# Side-chain replacements in a minibinder for YfcL

The target is the uncharacterized protein YfcL from Escherichia coli.

Target sequence: MIAEFESRILALIDGMVDHASDDELFASGYLRGHLTLAIAELESGDDHSAQAVHTTVSQSLEKAIGAGELSPRDQALVTDMWENLFQQASQQ

Starting binder: SPEERALLRSQIAGHKAALKPNGDTLAKLKERRAAKGGKSEDLKRKIAALQAGMQPVVDSIEEPERQLQ

Modelled complex:
């Protein structure tokens, strides 16, 4: 369940690499790291739902944003891409 | 316990699988910045941010490996 969901998101990211803008290349790579950590965290716990993935990744991004890791423009890019990837992976 | 060790090995494998593609992405961003003469502040910020995001993944490999020996 959770591994298949991760795989779908990763396939979407991999599919954009050939034609990725600077924004897309950055945001997809940035999200890959957050997704990987979120999946590992969730595998250690009891909640393996798609909603738990969304919450955990989103909270991970908010923490990094609060630490000043991203410019305001890059914050929007990453947040928007995450939501789009999540919605696409959830439709399957 | 065997169960704990199996979980740690699975986590290590997952984190290592993420590092290679992110390293490739980092290299591509650096190439694009070099193609712009090293003058793109936007790419400089993106490179730094990606590197910062990769560090917790690196850390998540080292801790479990220490526990496994």
């Amino acid at each position: 369940m959770i591994a298949e969901f991760e795989s779908r998101i990763l396939a979407l990211i991999d599919g954009m690499v050939d034609h990725a803008s600077d924004d897309e290349l950055f945001a997809s790579g940035y999200l890959r790291g957050h997704l990987t950590l979120a999946i590992a965290e969730l595998e250690s716990g009891d909640d393996h739902s798609a909603q738990a993935v969304h919450t955990t990744v989103s909270q991970s991004l908010e923490k990094a944003i609060g630490a000043g890791e991203l410019s305001p423009r890059d914050q929007a890019l990453v947040t928007d891409m995450w939501e789009n990837l999540f919605q696409q992976a959830s439709q399957q | 316990s065997p169960e704990e060790r199996a979980l740690l090995r699975s986590q290590i494998a997952g984190h290592k699988a993420a590092l290679k593609p992110n390293g490739d992405t980092l290299a591509k961003l650096k190439e694009r910045r070099a193609a712009k003469g090293g003058k793109s502040e936007d790419l400089k910020r993106k490179i730094a941010a990606l590197q910062a995001g990769m560090q917790p993944v690196v850390d998540s490999i080292e801790e479990p490996e220490r526990q496994l020996q």

All structures and binding outcomes here are predictions, not measurements.

## The contacts around target Arg32, Asp22 and Leu37

In round 1, His15Asn, Ala18Val and Asn22Asp in the binder's first helix make it less likely to bind, by the model. Position 15 leaves target Thr36, which Val18 still touches. Binder Asp22 forms a salt bridge with target Arg32 but loses asparagine's hydrogen bond to the target's Gly29 backbone. Either loss may matter, and the starting sequence remains the working design.

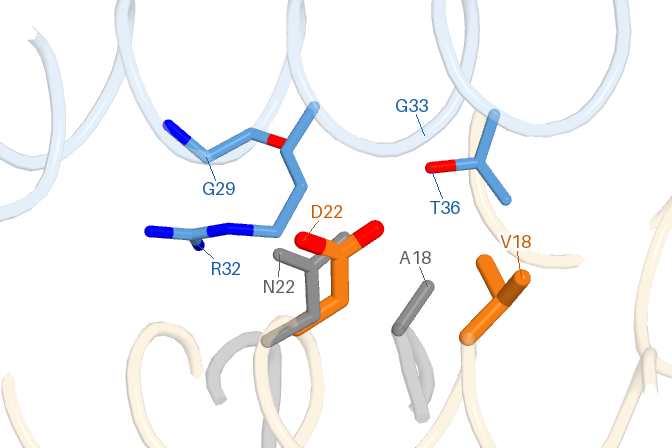
Asn22Asp and Ala18Val beside target Gly29, Arg32, Gly33 and Thr36, with old side chains gray, new ones orange and target residues blue. Here and below, any dashes link polar atoms that lie close in one sampled model; the description keeps to bonds found in a majority of the models.

Round 2 combines His15Gln, Leu43Tyr and Lys46Ile, and predicted binding becomes far less likely. The binder cannot be placed reliably, so its new contacts are unknown. Removing Lys46's salt bridges to target Asp23 and Asp74, or crowding target Asp22 with tyrosine, could be responsible.

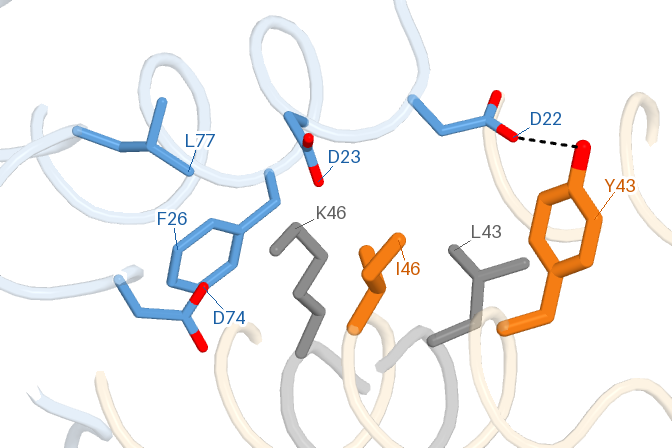
Lys46Ile and Leu43Tyr with target Asp22, Asp23, Phe26 and Asp74.

Round 3 tests Pro56Ala in the second helix, leaving the modelled chance of binding about the same. Alanine only grazes target Leu37, against which proline rested, while contacts elsewhere come and go. The replacement is not kept.

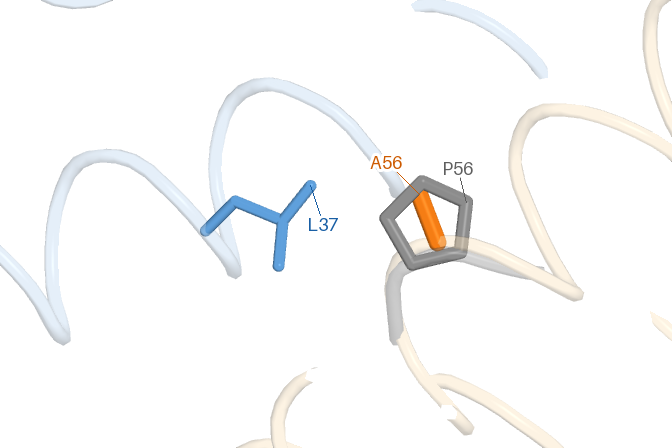
Pro56Ala beside target Leu37.

With Pro21Ala, Lys36Leu and Gly38Lys, the round 4 design is far less likely to bind, by the model. No dependable complex emerges. Leucine cannot reproduce Lys36's salt bridge to target Asp22, and replacing Gly38 may strain the binder's loop, but neither effect is separable from the change at position 21.

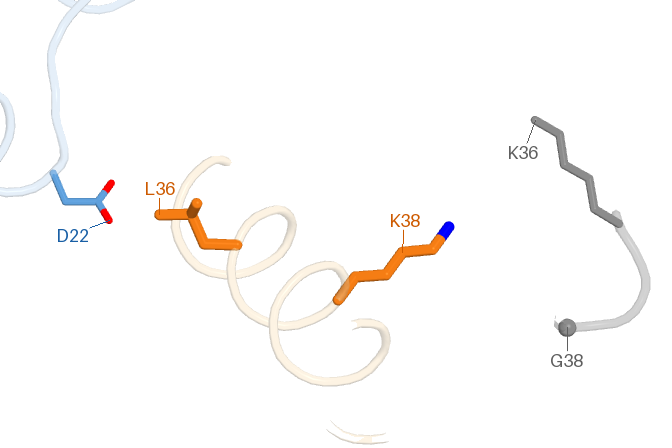
Lys36Leu and Gly38Lys with target Asp22, the old binder superposed on the new pose.

## The target surface from Phe26 to Ala40

Round 5 introduces His15Phe, Thr25Val and Gly53Gln, and the model finds binding more likely. Phe15 extends from target Thr36 to Ala40, and Val25 offers target Leu25 a wholly nonpolar partner. Where glycine made scant contact, Gln53 lies against target Tyr30, Gly33 and His34 and hydrogen-bonds to the Gly33 backbone. Fuller packing plausibly helps, though the credit cannot be divided. All three enter the working design.

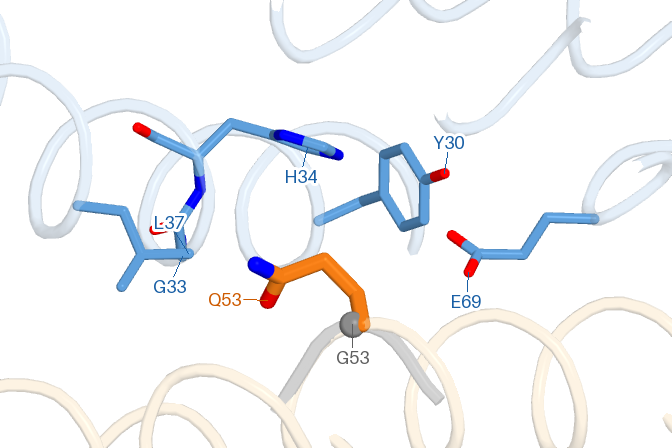
Gly53Gln among target Tyr30, Gly33, His34, Leu37 and Glu69.

Lys46Val, Ala52Lys and Val57Met, in round 6, leave the prediction essentially level. Val46 retains target Phe26 but gives up lysine's salt bridges, Lys52 still meets target Glu69, and the longer Met57 spans target Gly33, Thr36 and Leu37. Added packing and reduced repulsion around binder Asp42 may offset the loss. None is retained.

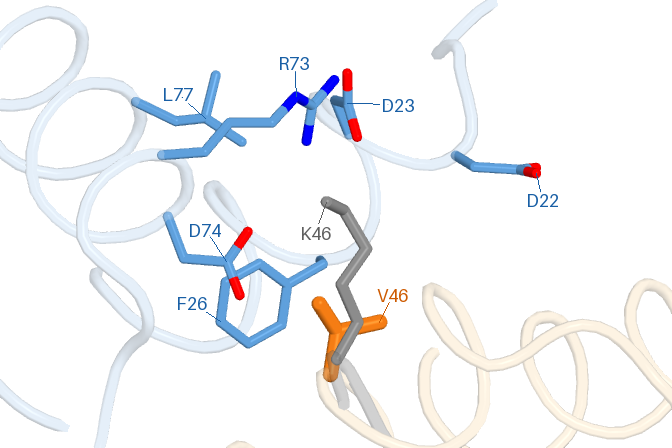
Lys46Val with target Asp23, Phe26, Arg73 and Asp74.

In round 7, Pro21Ile makes the design far more likely to bind, by the model. Both side chains rest against target Arg32, so the contacts do not explain the gain. Proline lacks a backbone amide hydrogen, and removing it may steady the first helix; if so, the accompanying replacements in round 4 mask any such benefit from alanine. Ile21 joins the working design.

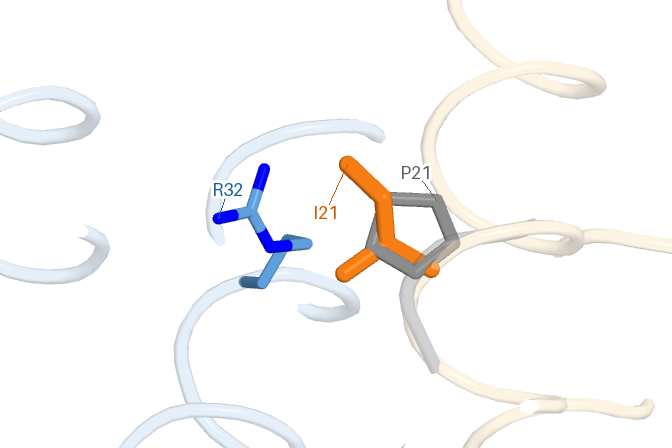
Pro21Ile beside target Arg32.

## The flanks near target Leu37, Leu25 and Glu43

Round 8 brings Lys20Arg, Arg33Tyr and Pro56Ala, with no clear change in the computed likelihood of binding. Positions 20 and 33 have no lasting target contact before or after, and alanine again loosens contact with target Leu37. The working design stands.

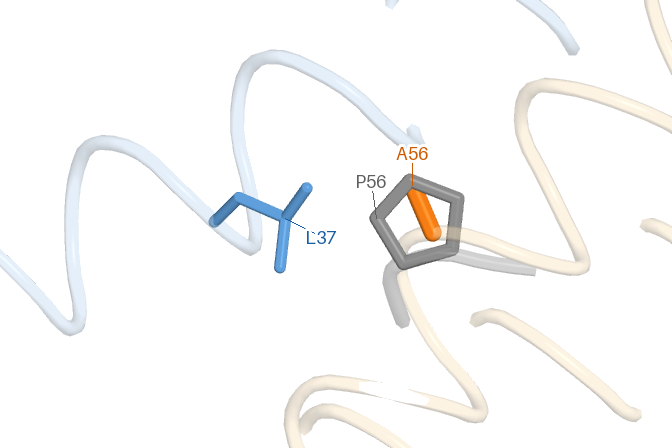
Pro56Ala next to target Leu37.

After Val25Arg, Asp42His and Pro56Val in round 9, the model rates binding less likely. Arg25 gains a hydrogen bond to target Ser28, His42 removes a negative charge near the target's aspartates, and Val56 maintains contact with target Leu37. These look favorable, but binder Ala18 loses target Arg32, and binder Arg32 loses target Leu25. The bulky new arginine may disturb its neighbors, and the set is dropped.

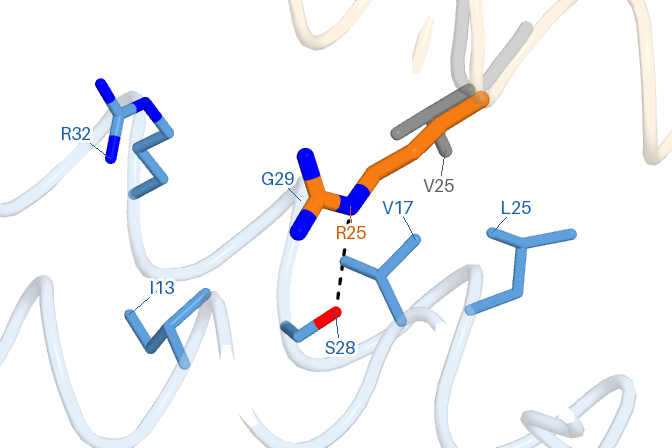
Val25Arg with target Leu25, Ser28, Gly29 and Arg32.

Round 10 tries Leu7Glu, Gln11Ala and Ile21Leu, making predicted binding slightly less likely. Leu21 preserves the contact with target Arg32, but position 7 leaves target Glu43, and Ala11 cannot supply glutamine's hydrogen bond to the target's Ala40 backbone. These peripheral contacts may contribute modestly. Nothing carries forward.

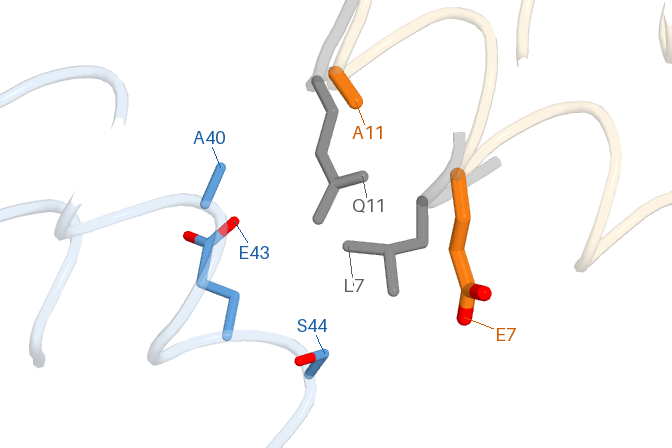
Gln11Ala and Leu7Glu near target Ala40, Glu43 and Ser44.

Phe15Leu, Ile21Glu and Pro56Trp give a round 11 design about as likely to bind, by the model. The smaller Leu15 loses target Ala40, Glu21 stays against target Arg32, and Trp56 trades target Leu37 for Lys63, Ala64 and a hydrogen bond to Glu69. Gains and losses may cancel, and the working design is unchanged.

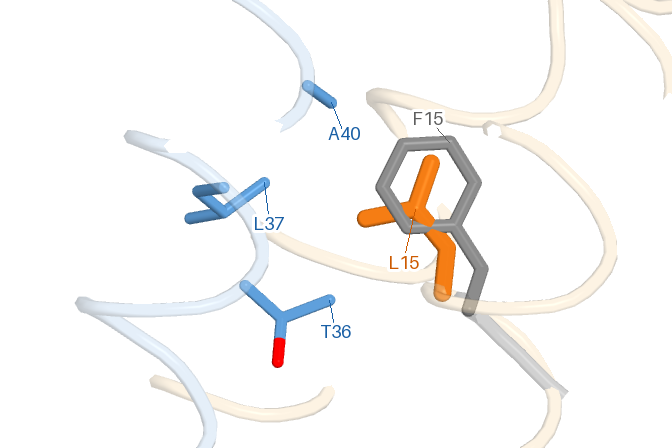
Phe15Leu with target Thr36, Leu37 and Ala40.

## Target Gly29 and the surrounding face

Round 12 applies Asn22Tyr, Leu29Trp and Leu50Val, and binding is far less likely in the model. The binder's placement becomes uncertain. Previously, Asn22 sits against target Gly29 and both leucines touch target Phe26. Large aromatic rings may not fit here, while valine may fall short of Phe26.

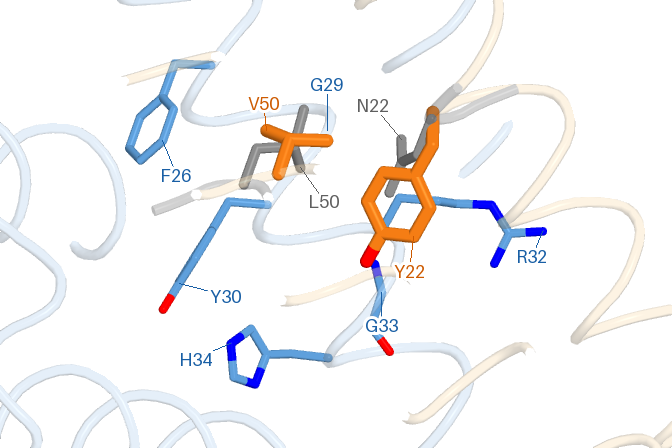
Asn22Tyr and Leu50Val with target Phe26, Gly29, Tyr30 and Arg32.

Round 13 tests Asn22Asp alone, which lowers the predicted likelihood of binding. Aspartate still touches target Gly29, but its charged carboxylate cannot donate asparagine's hydrogen bond to the backbone. Binder Leu7 and Gln11 also lose their contacts, suggesting that this bond helps seat the first helix. Asn22 stays.

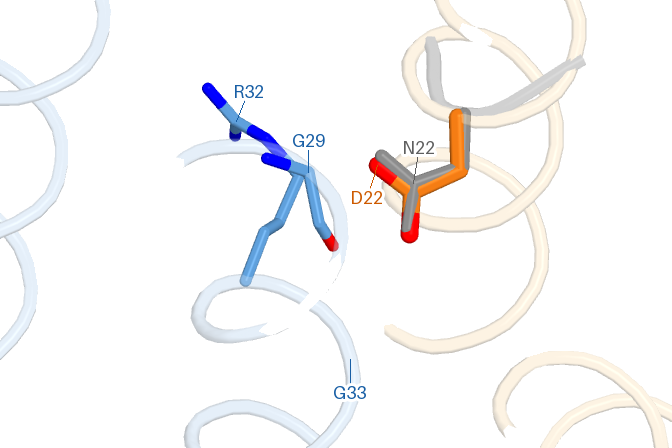
Asn22Asp beside target Gly29, Arg32 and Gly33.

In round 14, Lys20Arg, Pro56Ala and Pro64His make binding more likely, by the model. Positions 20 and 64 hold no steady target contact, and Ala56 only brushes target Leu37, although binder Gln11 gains a hydrogen bond to target Glu43. Direct contacts explain little. Round 8 differs only in having Arg33Tyr instead of Pro64His, so a more regular second helix is one possible cause. The working design takes all three.

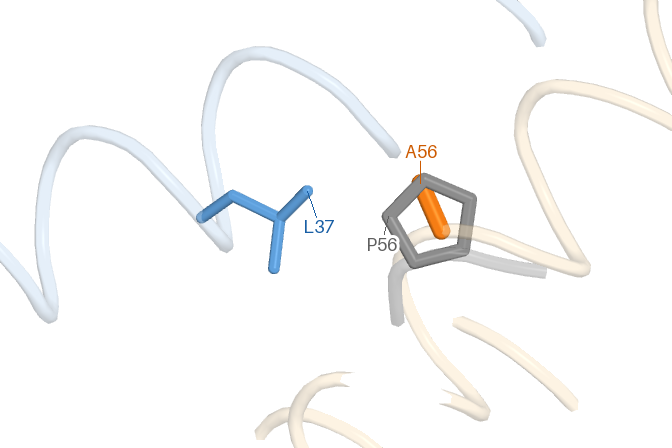
Pro56Ala with target Leu37.

Arg32Lys, in round 15, leaves the modelled prospect of binding much the same. Lysine keeps the salt bridge to target Asp22 and the packing against Leu25, but loses hydrogen bonds to the target backbone at Ala20 and Ser21. Charge and reach appear to matter more than those bonds. The working design retains arginine.

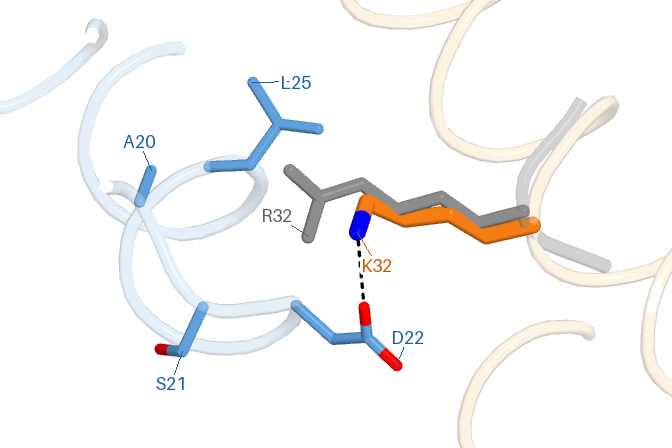
Arg32Lys with target Ala20, Ser21, Asp22 and Leu25.

Round 16 combines Ile21Gln, Asn22Asp and Gln53Glu, and the model finds binding about equally likely. Target Arg32 gains a hydrogen bond with binder Gln21 and a salt bridge with binder Asp22, perhaps compensating for the lost bond to target Gly29. Glu53 hydrogen-bonds to target His34 instead of Gly33, but brings negative charge near target Glu69. These replacements are not adopted.

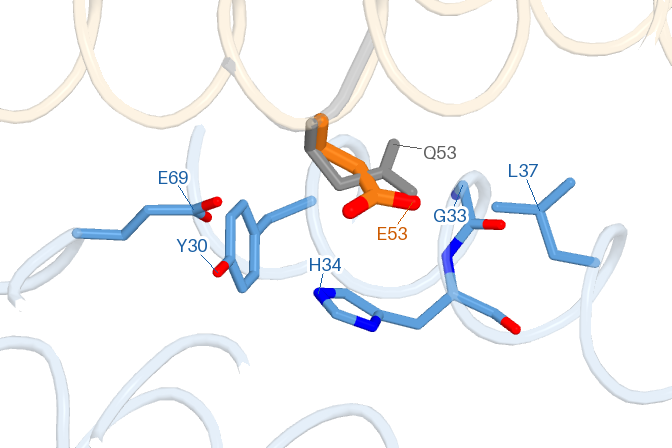
Gln53Glu among target Tyr30, Gly33, His34 and Glu69.

## The interface as a whole

The best design comes from round 14 and is far more likely to bind than the start, by the model, with a confidently predicted interface. It carries His15Phe, Lys20Arg, Pro21Ile, Thr25Val, Gly53Gln, Pro56Ala and Pro64His.

Final binder: SPEERALLRSQIAGFKAALRINGDVLAKLKERRAAKGGKSEDLKRKIAALQAQMQAVVDSIEEHERQLQ

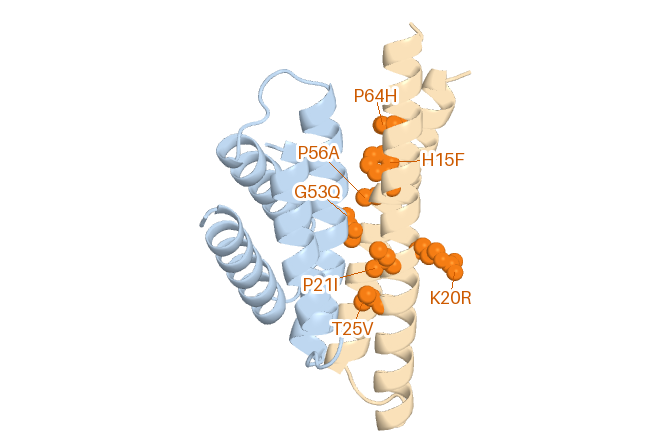
The final complex, with the target pale blue, the binder pale orange and side chains that differ from the start as orange spheres.

The predictions favor nonpolar binder side chains along the target's helical face: Val25, Leu29 and Leu50 over target Leu25 and Phe26, and Phe15 over target Thr36, Leu37 and Ala40. Between these patches, the amides of binder Asn22 and Gln53 suit the accessible backbone at target Gly29 and Gly33. Positive side chains at binder positions 32, 36 and 46 complement target Asp22, Asp23 and Asp74, although Lys46 can be lost alongside other changes.

The clearest single gain comes from isoleucine at binder position 21, where other sizeable residues also appear tolerated. The predictions disfavor proline there and an uncompensated aspartate at position 22. More tentatively, since the evidence comes from combined replacements, they argue against large aromatics at binder positions 22, 29 and 43, and against replacing Lys36 and the loop's Gly38 together.